# Fitting a minibinder to the 30 kDa subunit domain of NADH:ubiquinone oxidoreductase

A protein surface built from strands, helices and loops poses a mixed chemical problem. Its nonpolar side chains offer area to bury, but among them lie charges and backbone groups that need new partners once water is displaced. Here the surface belongs to an NADH:ubiquinone oxidoreductase 30 kDa subunit domain-containing protein from Bacteroidota, and its partner is a helical minibinder of 73 residues.

Target sequence: MNRIETSIDKVKDDIRNFYKPDLYHFVVINAVDLGEKIEVQWFFCEYANPSNIIAFCVQINPDEEIPSIRDIVESSWVAEAELVDLMNIKIQNTAKGFVLEPDFESGPLRKKK

Starting binder: GKEEIIEFLKREGYSELLIKYAAYRAPPVGQNDDKSLEQLLELLKFFHENPKYATSEYIDPVKEIVEEAEKIN

Folding the sequences together gives this model.
């Protein structure tokens, strides 16, 4: 797995410059609770070599807002909505309540050790 | 890999929709990215145990994604 460590301010441009829909498959967005920080990971793989996983990694404070990449990778909006509701991650222009019914407490999966 | 995840979910009685979504979301080759797989399984477990908390605004796009993936086959 090829980890690309980047920053919240650079990651969208890094992904935009990297992503070519004919060459790369968007896999998933993951958020790992590190305690004081959260690591957000955008995963891609090569169609020609699917075992070659490329991950853009950013460490954030829990209340930091990350950029949306749905204008680059259209299908990513579903994964973004999942992060907002299930992990209580703030994503640009993405409201809570799309995935979870309104009365459920947000971020049920974030309470990981 | 992917086939092992699907067999596990079937054995545990997960819904057809959740199993198909897992097949779409799982890493495409026998890649052992523990963090990505772990998050996927936690998400599936959550909605398996709490189906009433998933909105139709989420479920409908998930169905569309699964149906589109099946058409390519």
């Amino acid at each position: 797995m090829n980890r690309i460590e980047t920053s919240i301010d650079k990651v969208k441009d890094d992904i935009r410059n990297f992503y070519k829909p004919d060459l790369y498959h968007f896999v998933v967005i993951n958020a790992v609770d590190l305690g004081e920080k959260i690591e957000v990971q955008w995963f891609f793989c090569e169609y020609a070599n699917p075992s070659n996983i490329i991950a853009f990694c950013v460490q954030i404070n829990p209340d930091e807002e990350i950029p949306s990449i749905r204008d680059i990778v259209e299908s990513s909006w579903v994964a973004e909505a999942e992060l907002v509701d299930l992990m209580n991650i703030k994503i640009q222009n993405t409201a809570k309540g799309f995935v979870l019914e309104p009365d459920f407490e947000s971020g049920p999966l974030r309470k990981k050790k | 890999g992917k086939e092992e995840i699907i067999e596990f979910l079937k054995r545990e009685g997960y819904s057809e929709l959740l199993i198909k979504y897992a097949a779409y979301r799982a890493p495409p080759v026998g890649q052992n990215d523990d963090k990505s797989l772990e998050q996927l399984l936690e998400l599936l477990k959550f909605f398996h145990e709490n189906p009433k908390y998933a909105t139709s605004e989420y479920i409908d796009p998930v169905k569309e994604i699964v149906e589109e993936a099946e058409k390519i086959n």

Every structure and change in binding described here comes from computation, not measurement. Each variant makes substitutions in the incumbent, the best binder so far.

## Glutamine 39 to valine and tyrosine 53 to lysine

Binder Gln39, in helix 3, touches target Asn30 and hydrogen-bonds to the backbone of target Ala31. Tyr53, in a binder loop, lies against target Phe104 and forms a backbone-to-backbone hydrogen bond with target Glu101.

Predicted affinity rises sharply, and this variant becomes the incumbent. Val39 meets target Asn30 and Val32, while Lys53 keeps the tyrosine's contacts. Elsewhere, binder Tyr24 gains a hydrogen bond to target His25, and binder Pro28 reaches target Val27 and Phe43. Valine plausibly suits its nonpolar neighbour, but neither substitution can be credited alone.

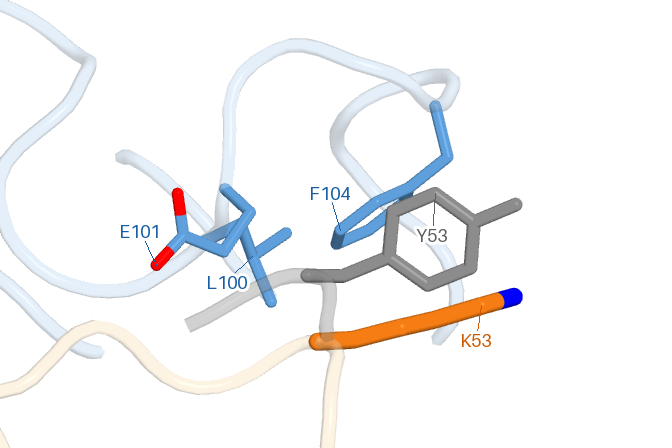
Tyrosine 53 to lysine, with the old side chain gray, the new one orange, and target Leu100, Glu101 and Phe104 blue. Throughout, dashed lines are the polar contacts of just the one model drawn; the text counts only contacts that most of the models share.

## Glutamate 57 to arginine

Glu57, in binder helix 4, only grazes target Trp77 and Phe98. With arginine, predicted affinity is essentially unchanged, so the incumbent stays. Arg57 rests on target Phe98 and hydrogen-bonds to the backbone of target Gly97, gains perhaps offset by the cost of ordering a flexible side chain.

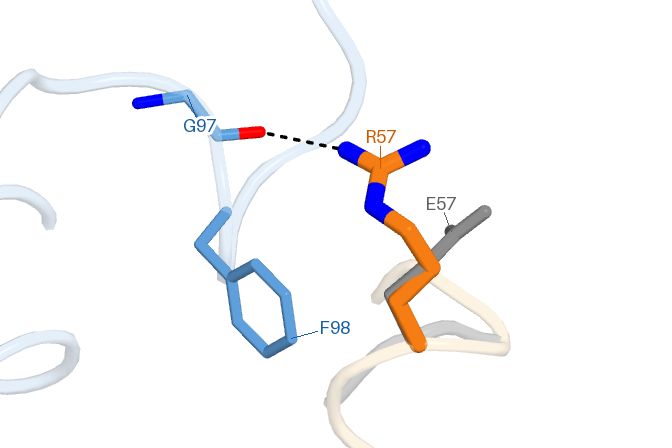
Glutamate 57 to arginine, beside target Gly97 and Phe98.

## Proline 28 to glutamate and phenylalanine 47 to methionine

Binder Pro28, in helix 2, contacts target Val27, Phe43 and Ile53. Binder Phe47, in helix 3, sits against target Leu86 and Leu100.

Predicted affinity falls steeply, and the pair is discarded. Glu28 loses target Phe43, Met47 finds no lasting partner, and binder Tyr24 loses its bond to target His25. Either a charge among nonpolar groups or the missing aromatic ring could be responsible.

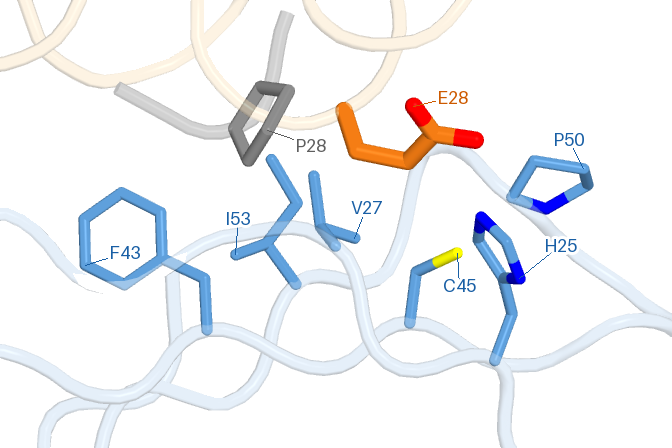
Proline 28 to glutamate, with target residues including Val27, Phe43 and Ile53.

## Alanine 54 to glycine and isoleucine 72 to leucine

Ala54, in a binder loop, brushes target Val99 and Glu101, while Ile72, in binder helix 4, just reaches target Tyr47.

A large fall in predicted affinity leaves the incumbent in place. The variant cannot be positioned reliably on the target. Such light contacts do not explain this, although glycine might loosen a loop that pairs with the target's backbone.

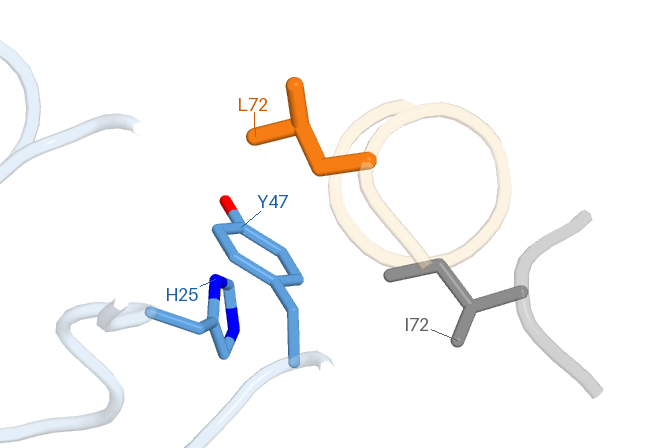
Isoleucine 72 to leucine, overlaid on the incumbent's pose near target His25 and Tyr47.

## Proline 28 to alanine

Binder Pro28, which lies against target Val27, Phe43 and Ile53, now changes alone. Predicted affinity rises greatly, and Ala28 joins Val39 and Lys53 in the new incumbent.

Alanine keeps target Phe43 and Ile53 but gives up Val27, and binder Ile72 gains target His25. The contacts hardly account for so large an effect. Alanine may relieve proline's strain on the helix while, unlike glutamate, keeping the position small and nonpolar.

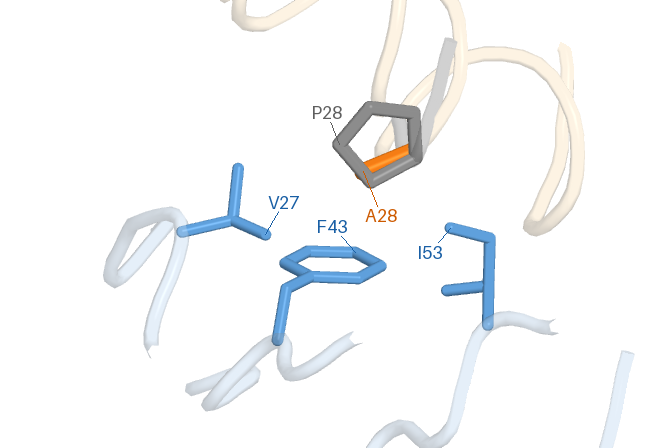
Proline 28 to alanine, beside target Val27, Phe43 and Ile53.

## Arginine 25 to asparagine

From binder helix 2, Arg25 touches target Val28 and forms a salt bridge with target Glu82. Asparagine lowers predicted affinity and is not kept. It still touches Val28, but the bridge is gone, and binder Val29 parts from target Asn30. A short, neutral amide is probably a poor replacement for a long cation reaching toward a carboxylate.

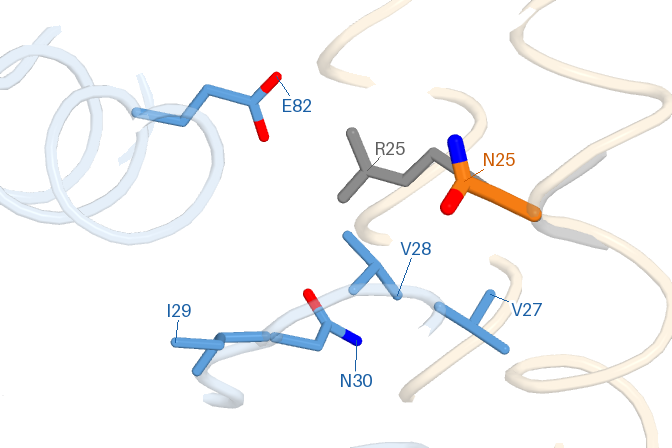
Arginine 25 to asparagine, with target Val27 through Asn30 and Glu82.

## Glutamate 42 to alanine

Glu42, in binder helix 3, makes only glancing contact with target Leu109. Predicted affinity holds about level, and the incumbent stands. Ala42 is equally peripheral, although binder Phe46 loses its contact with Leu109. The glutamate appears to contribute little.

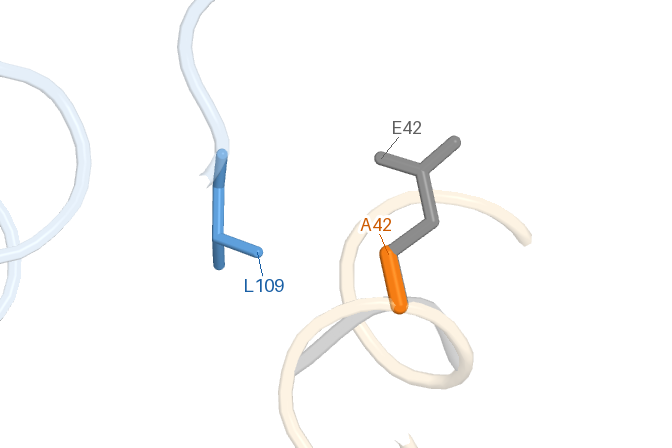
Glutamate 42 to alanine, near target Leu109.

## Glutamate 57 to arginine, with alanine at 28

This substitution is now made in the Ala28 incumbent, where binder Glu57 still skims target Trp77 and Phe98. Predicted affinity scarcely moves, and glutamate is retained. Arg57 again engages target Phe98 and the Gly97 backbone, while binder Phe46 loses target Leu86. An added hydrogen bond need not help, since its partners must give up bonds to water.

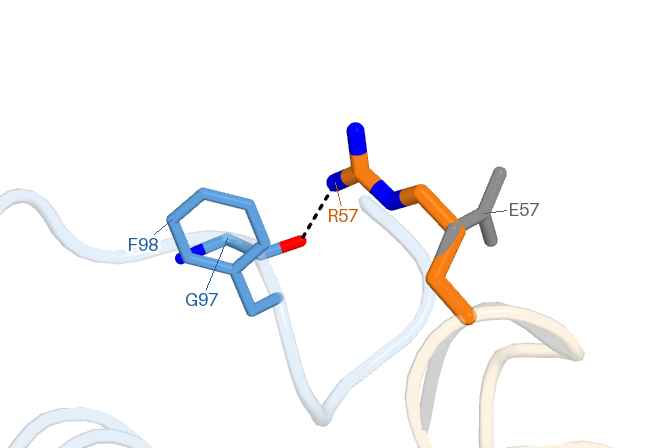
Glutamate 57 to arginine, with target Gly97 and Phe98.

## Tyrosine 58 to arginine

Tyr58, in binder helix 4, nestles against target Val78, Glu82 and Val99 and hydrogen-bonds to Glu82. Predicted affinity falls sharply, so tyrosine stays. No dependable bound arrangement emerges. Arginine could in principle pair with the glutamate, but probably cannot reproduce the ring's fit against the valines.

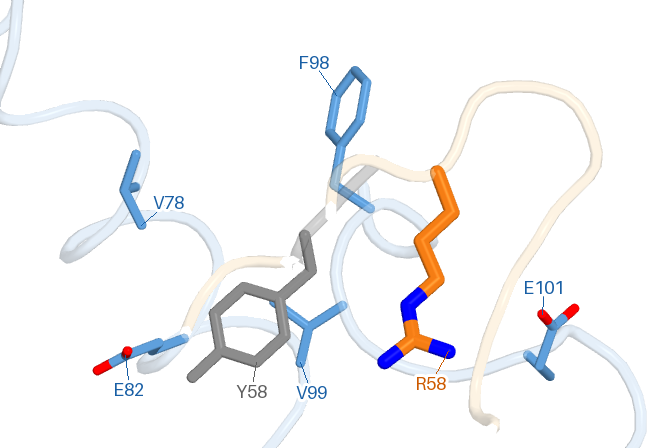
Tyrosine 58 to arginine, overlaid on the incumbent's pose near target Val78, Glu82 and Val99.

## Tyrosine 24 to phenylalanine

Binder Tyr24, in helix 2, lies on target His25 and Val27. It also hydrogen-bonds to His25 and to the backbone of target Phe26 and Val27.

Predicted affinity falls, and the variant is set aside. Phe24 preserves the packing without those hydrogen bonds, and binder Val29 loses target Asn30. Because the two side chains differ only by a hydroxyl, that group's bonding to the target strand is the likely advantage of tyrosine.

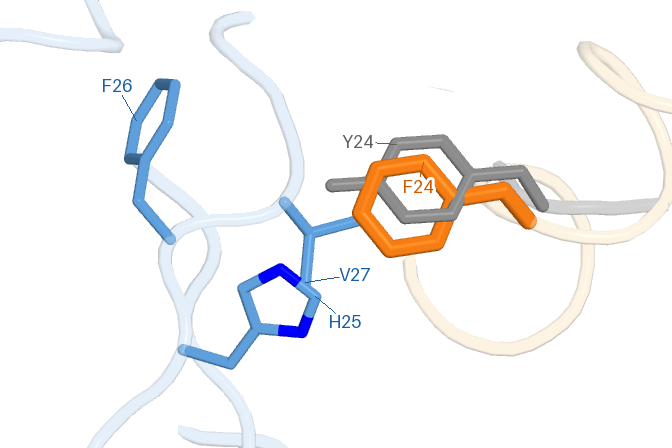
Tyrosine 24 to phenylalanine, beside target His25, Phe26 and Val27.

## Glutamate 7 to aspartate

Glu7, in binder helix 1, has no persistent contact with the target. There is no appreciable change in predicted affinity, and the incumbent remains. Asp7 also lacks a target partner, as expected for a conservative substitution outside the interface.

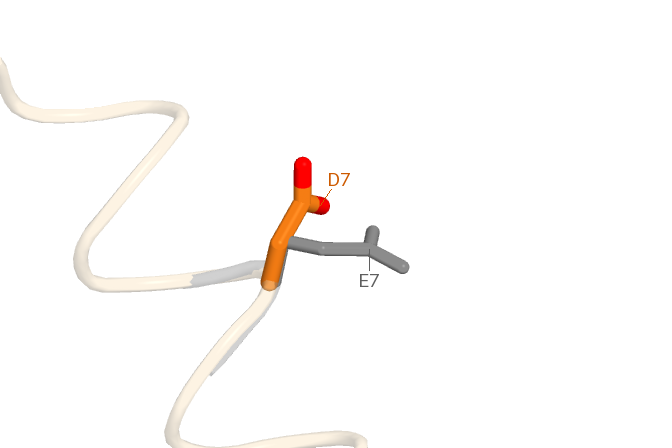
Glutamate 7 to aspartate, with no target residue near enough to draw.

## Tyrosine 58 to glutamate

Glutamate replaces the binder ring that contacts target Val78 and Val99 and bonds to target Glu82. The variant is rejected after a steep fall in predicted affinity. Its placement is uncertain, but losing the ring while bringing a negative charge toward Glu82 is a plausible cause.

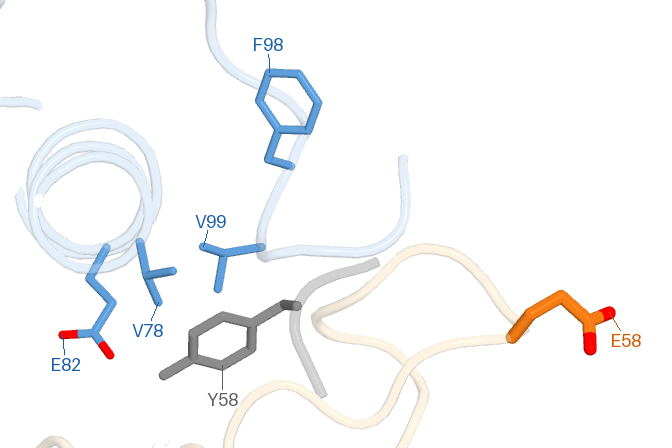
Tyrosine 58 to glutamate, overlaid on the incumbent's pose near target Val78, Glu82, Phe98 and Val99.

## Asparagine 32 to leucine and valine 39 to glutamine

Binder Asn32, in helix 2, touches target Met1 and Phe43 and hydrogen-bonds to target Arg3. Binder Val39, here returned to its starting identity, contacts target Asn30 and Val32.

Predicted affinity falls, and neither substitution is carried forward. Leu32 spreads across target Met1, Arg3, Gln41, Phe43, Ala55 and Cys57 but loses the hydrogen bond. Gln39 meets target Ala31, Val32 and Met87. Binder Asp33 gains a salt bridge to target Arg3, while binder Lys35 leaves target Val32. The broader contact may fail to repay the lost bond or the burial of glutamine's amide; the effects cannot be separated.

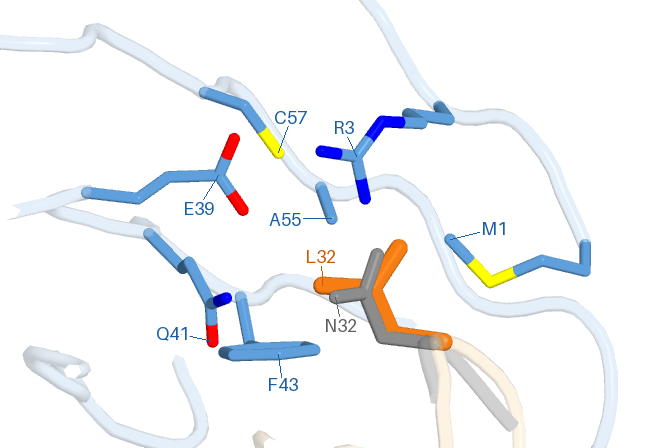
Asparagine 32 to leucine, with target residues including Met1, Arg3, Gln41 and Phe43.

## Isoleucine 72 to leucine

Binder Ile72 now touches target His25, Tyr47 and Pro50. Leucine leaves predicted affinity much the same and is not adopted. It keeps His25 and Tyr47, apparently an adequate fit. This casts suspicion on Gly54 in the earlier pair, although the incumbent has since changed.

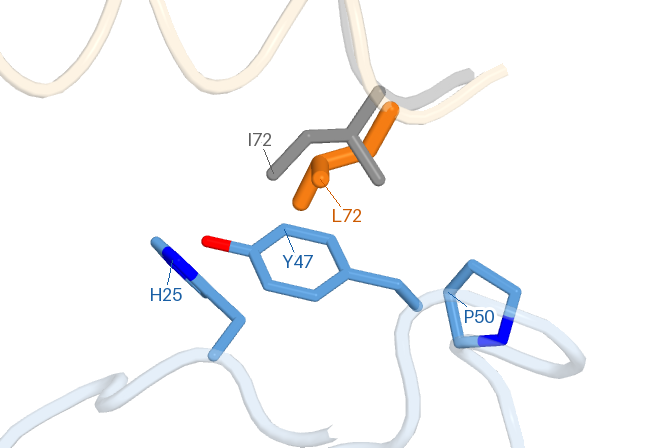
Isoleucine 72 to leucine, beside target His25, Tyr47 and Pro50.

## Tyrosine 58 to aspartate

Aspartate takes the place of binder Tyr58, the partner of target Val78, Glu82 and Val99. Predicted affinity falls far below that of the incumbent, which stays, and no reliable complex is modelled. Repulsion from Glu82 may contribute, but the similar result with arginine points to the missing phenolic ring as the shared cause.

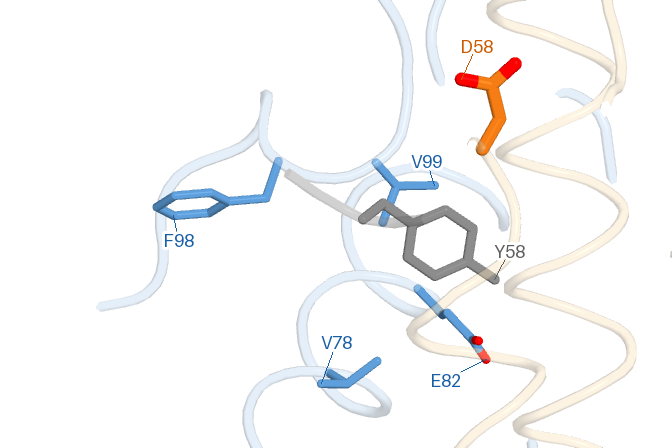
Tyrosine 58 to aspartate, overlaid on the incumbent's pose near target Val78, Glu82, Phe98 and Val99.

## Phenylalanine 46 to valine and glutamate 57 to arginine

Binder Phe46, in helix 3, contacts target Leu86, Leu100, Pro108 and Leu109, while binder Glu57 grazes target Trp77 and Phe98.

Predicted affinity is roughly unchanged, so the incumbent is kept. Val46 touches target Phe104 instead, and Arg57 lies on target Phe98. Binder Asn50 also reaches Phe104, and binder Lys53 forms a salt bridge with target Asp103. These new contacts may compensate for those of the ring.

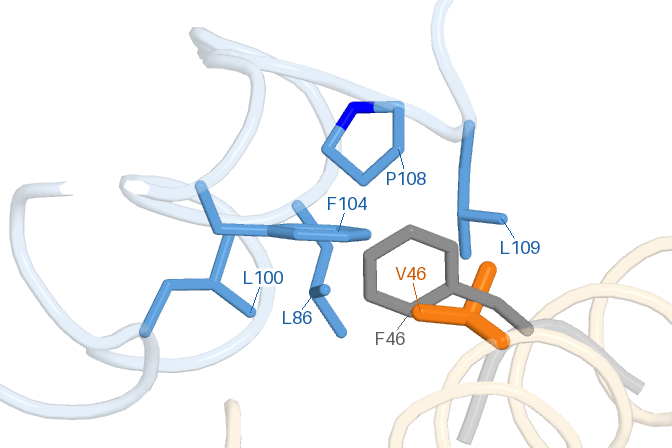
Phenylalanine 46 to valine, with target Leu86, Leu100, Phe104, Pro108 and Leu109.

## Valine 39 to arginine

Binder Val39 sits against target Asn30 and Val32. With arginine, predicted affinity falls heavily, and valine is retained. The bound position is too uncertain to assign contacts, but a long, charged side chain probably fits poorly where this helix approaches the target strand.

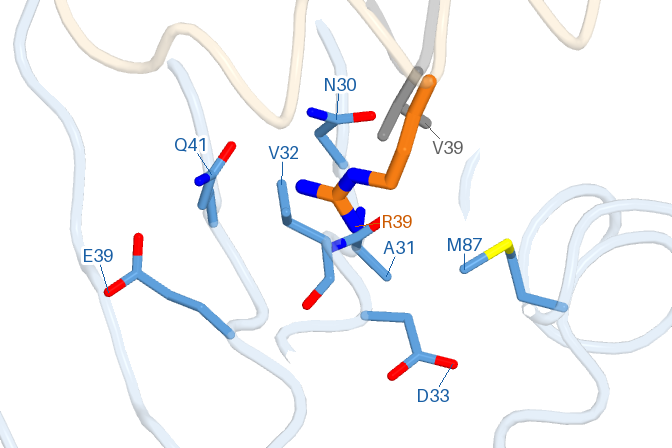
Valine 39 to arginine, overlaid on the incumbent's pose near target Asn30, Ala31, Val32 and Met87.

## Lysine 52 to glutamate and lysine 53 to glutamate

Binder Lys52 lightly brushes target Glu101 and Phe104. Its loop neighbour Lys53 rests on Phe104 and pairs with Glu101 backbone to backbone.

Predicted affinity falls sharply, and the incumbent stands. No trustworthy pose results. The new carboxylates may be repelled by target Glu101, Asp103 and Glu105, though neither substitution is tested alone.

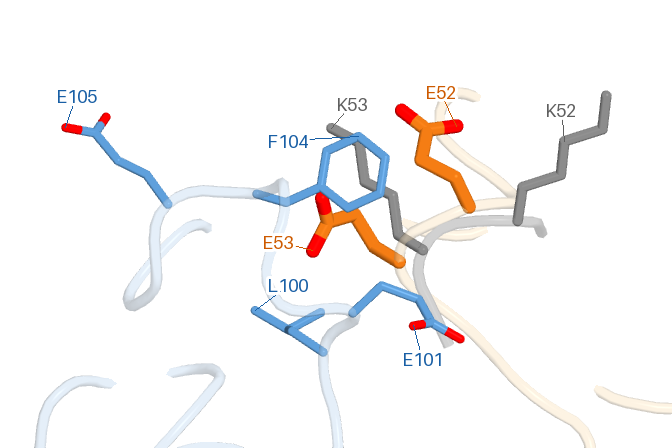
Lysines 52 and 53 to glutamate, overlaid on the incumbent's pose near target Leu100, Glu101, Phe104 and Glu105.

## The design with valine 39, lysine 53 and alanine 28

The best design combines glutamine 39 to valine, tyrosine 53 to lysine and proline 28 to alanine. Its predicted affinity is far above that of the start, and its interface is modelled with confidence.

Final binder: GKEEIIEFLKREGYSELLIKYAAYRAPAVGQNDDKSLEVLLELLKFFHENPKKATSEYIDPVKEIVEEAEKIN

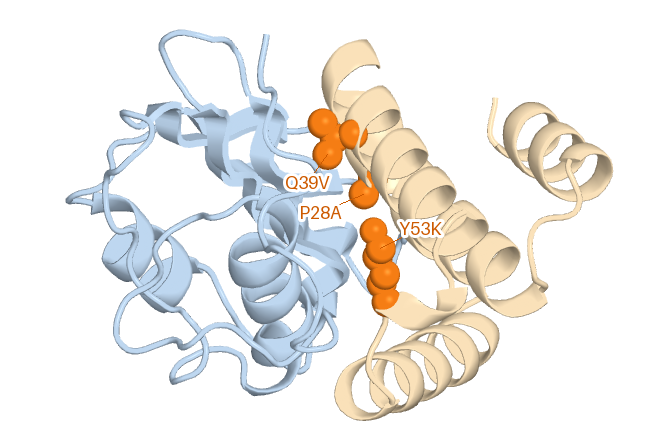
The final complex, with the target pale blue, the binder pale orange and the substituted side chains as orange spheres.

The predictions favor a binder that supplies specific polar partners amid nonpolar packing. Binder Tyr58 and Arg25 both engage target Glu82, and binder Tyr24 offers its hydroxyl to the strand around target His25. Compact nonpolar residues are preferred against the target's strands: alanine at binder position 28 and, on less direct evidence, valine at 39. Binder Leu43, Phe46 and Phe47 cover the target's leucine-rich patch, while binder Lys53 and Thr55 pair with the backbone of its loop.

The substitutions tried at binder positions 7, 42, 57 and 72 make little predicted difference on their own, as does valine at 46 alongside Arg57. The predictions disfavor charged residues at 58, arginine at 39, and loss of the hydroxyl at 24 or the salt bridge at 25. Paired substitutions also suggest avoiding glutamate at 28, leucine at 32, methionine at 47, glycine at 54 and acidic residues at 52 and 53, although none of these is isolated.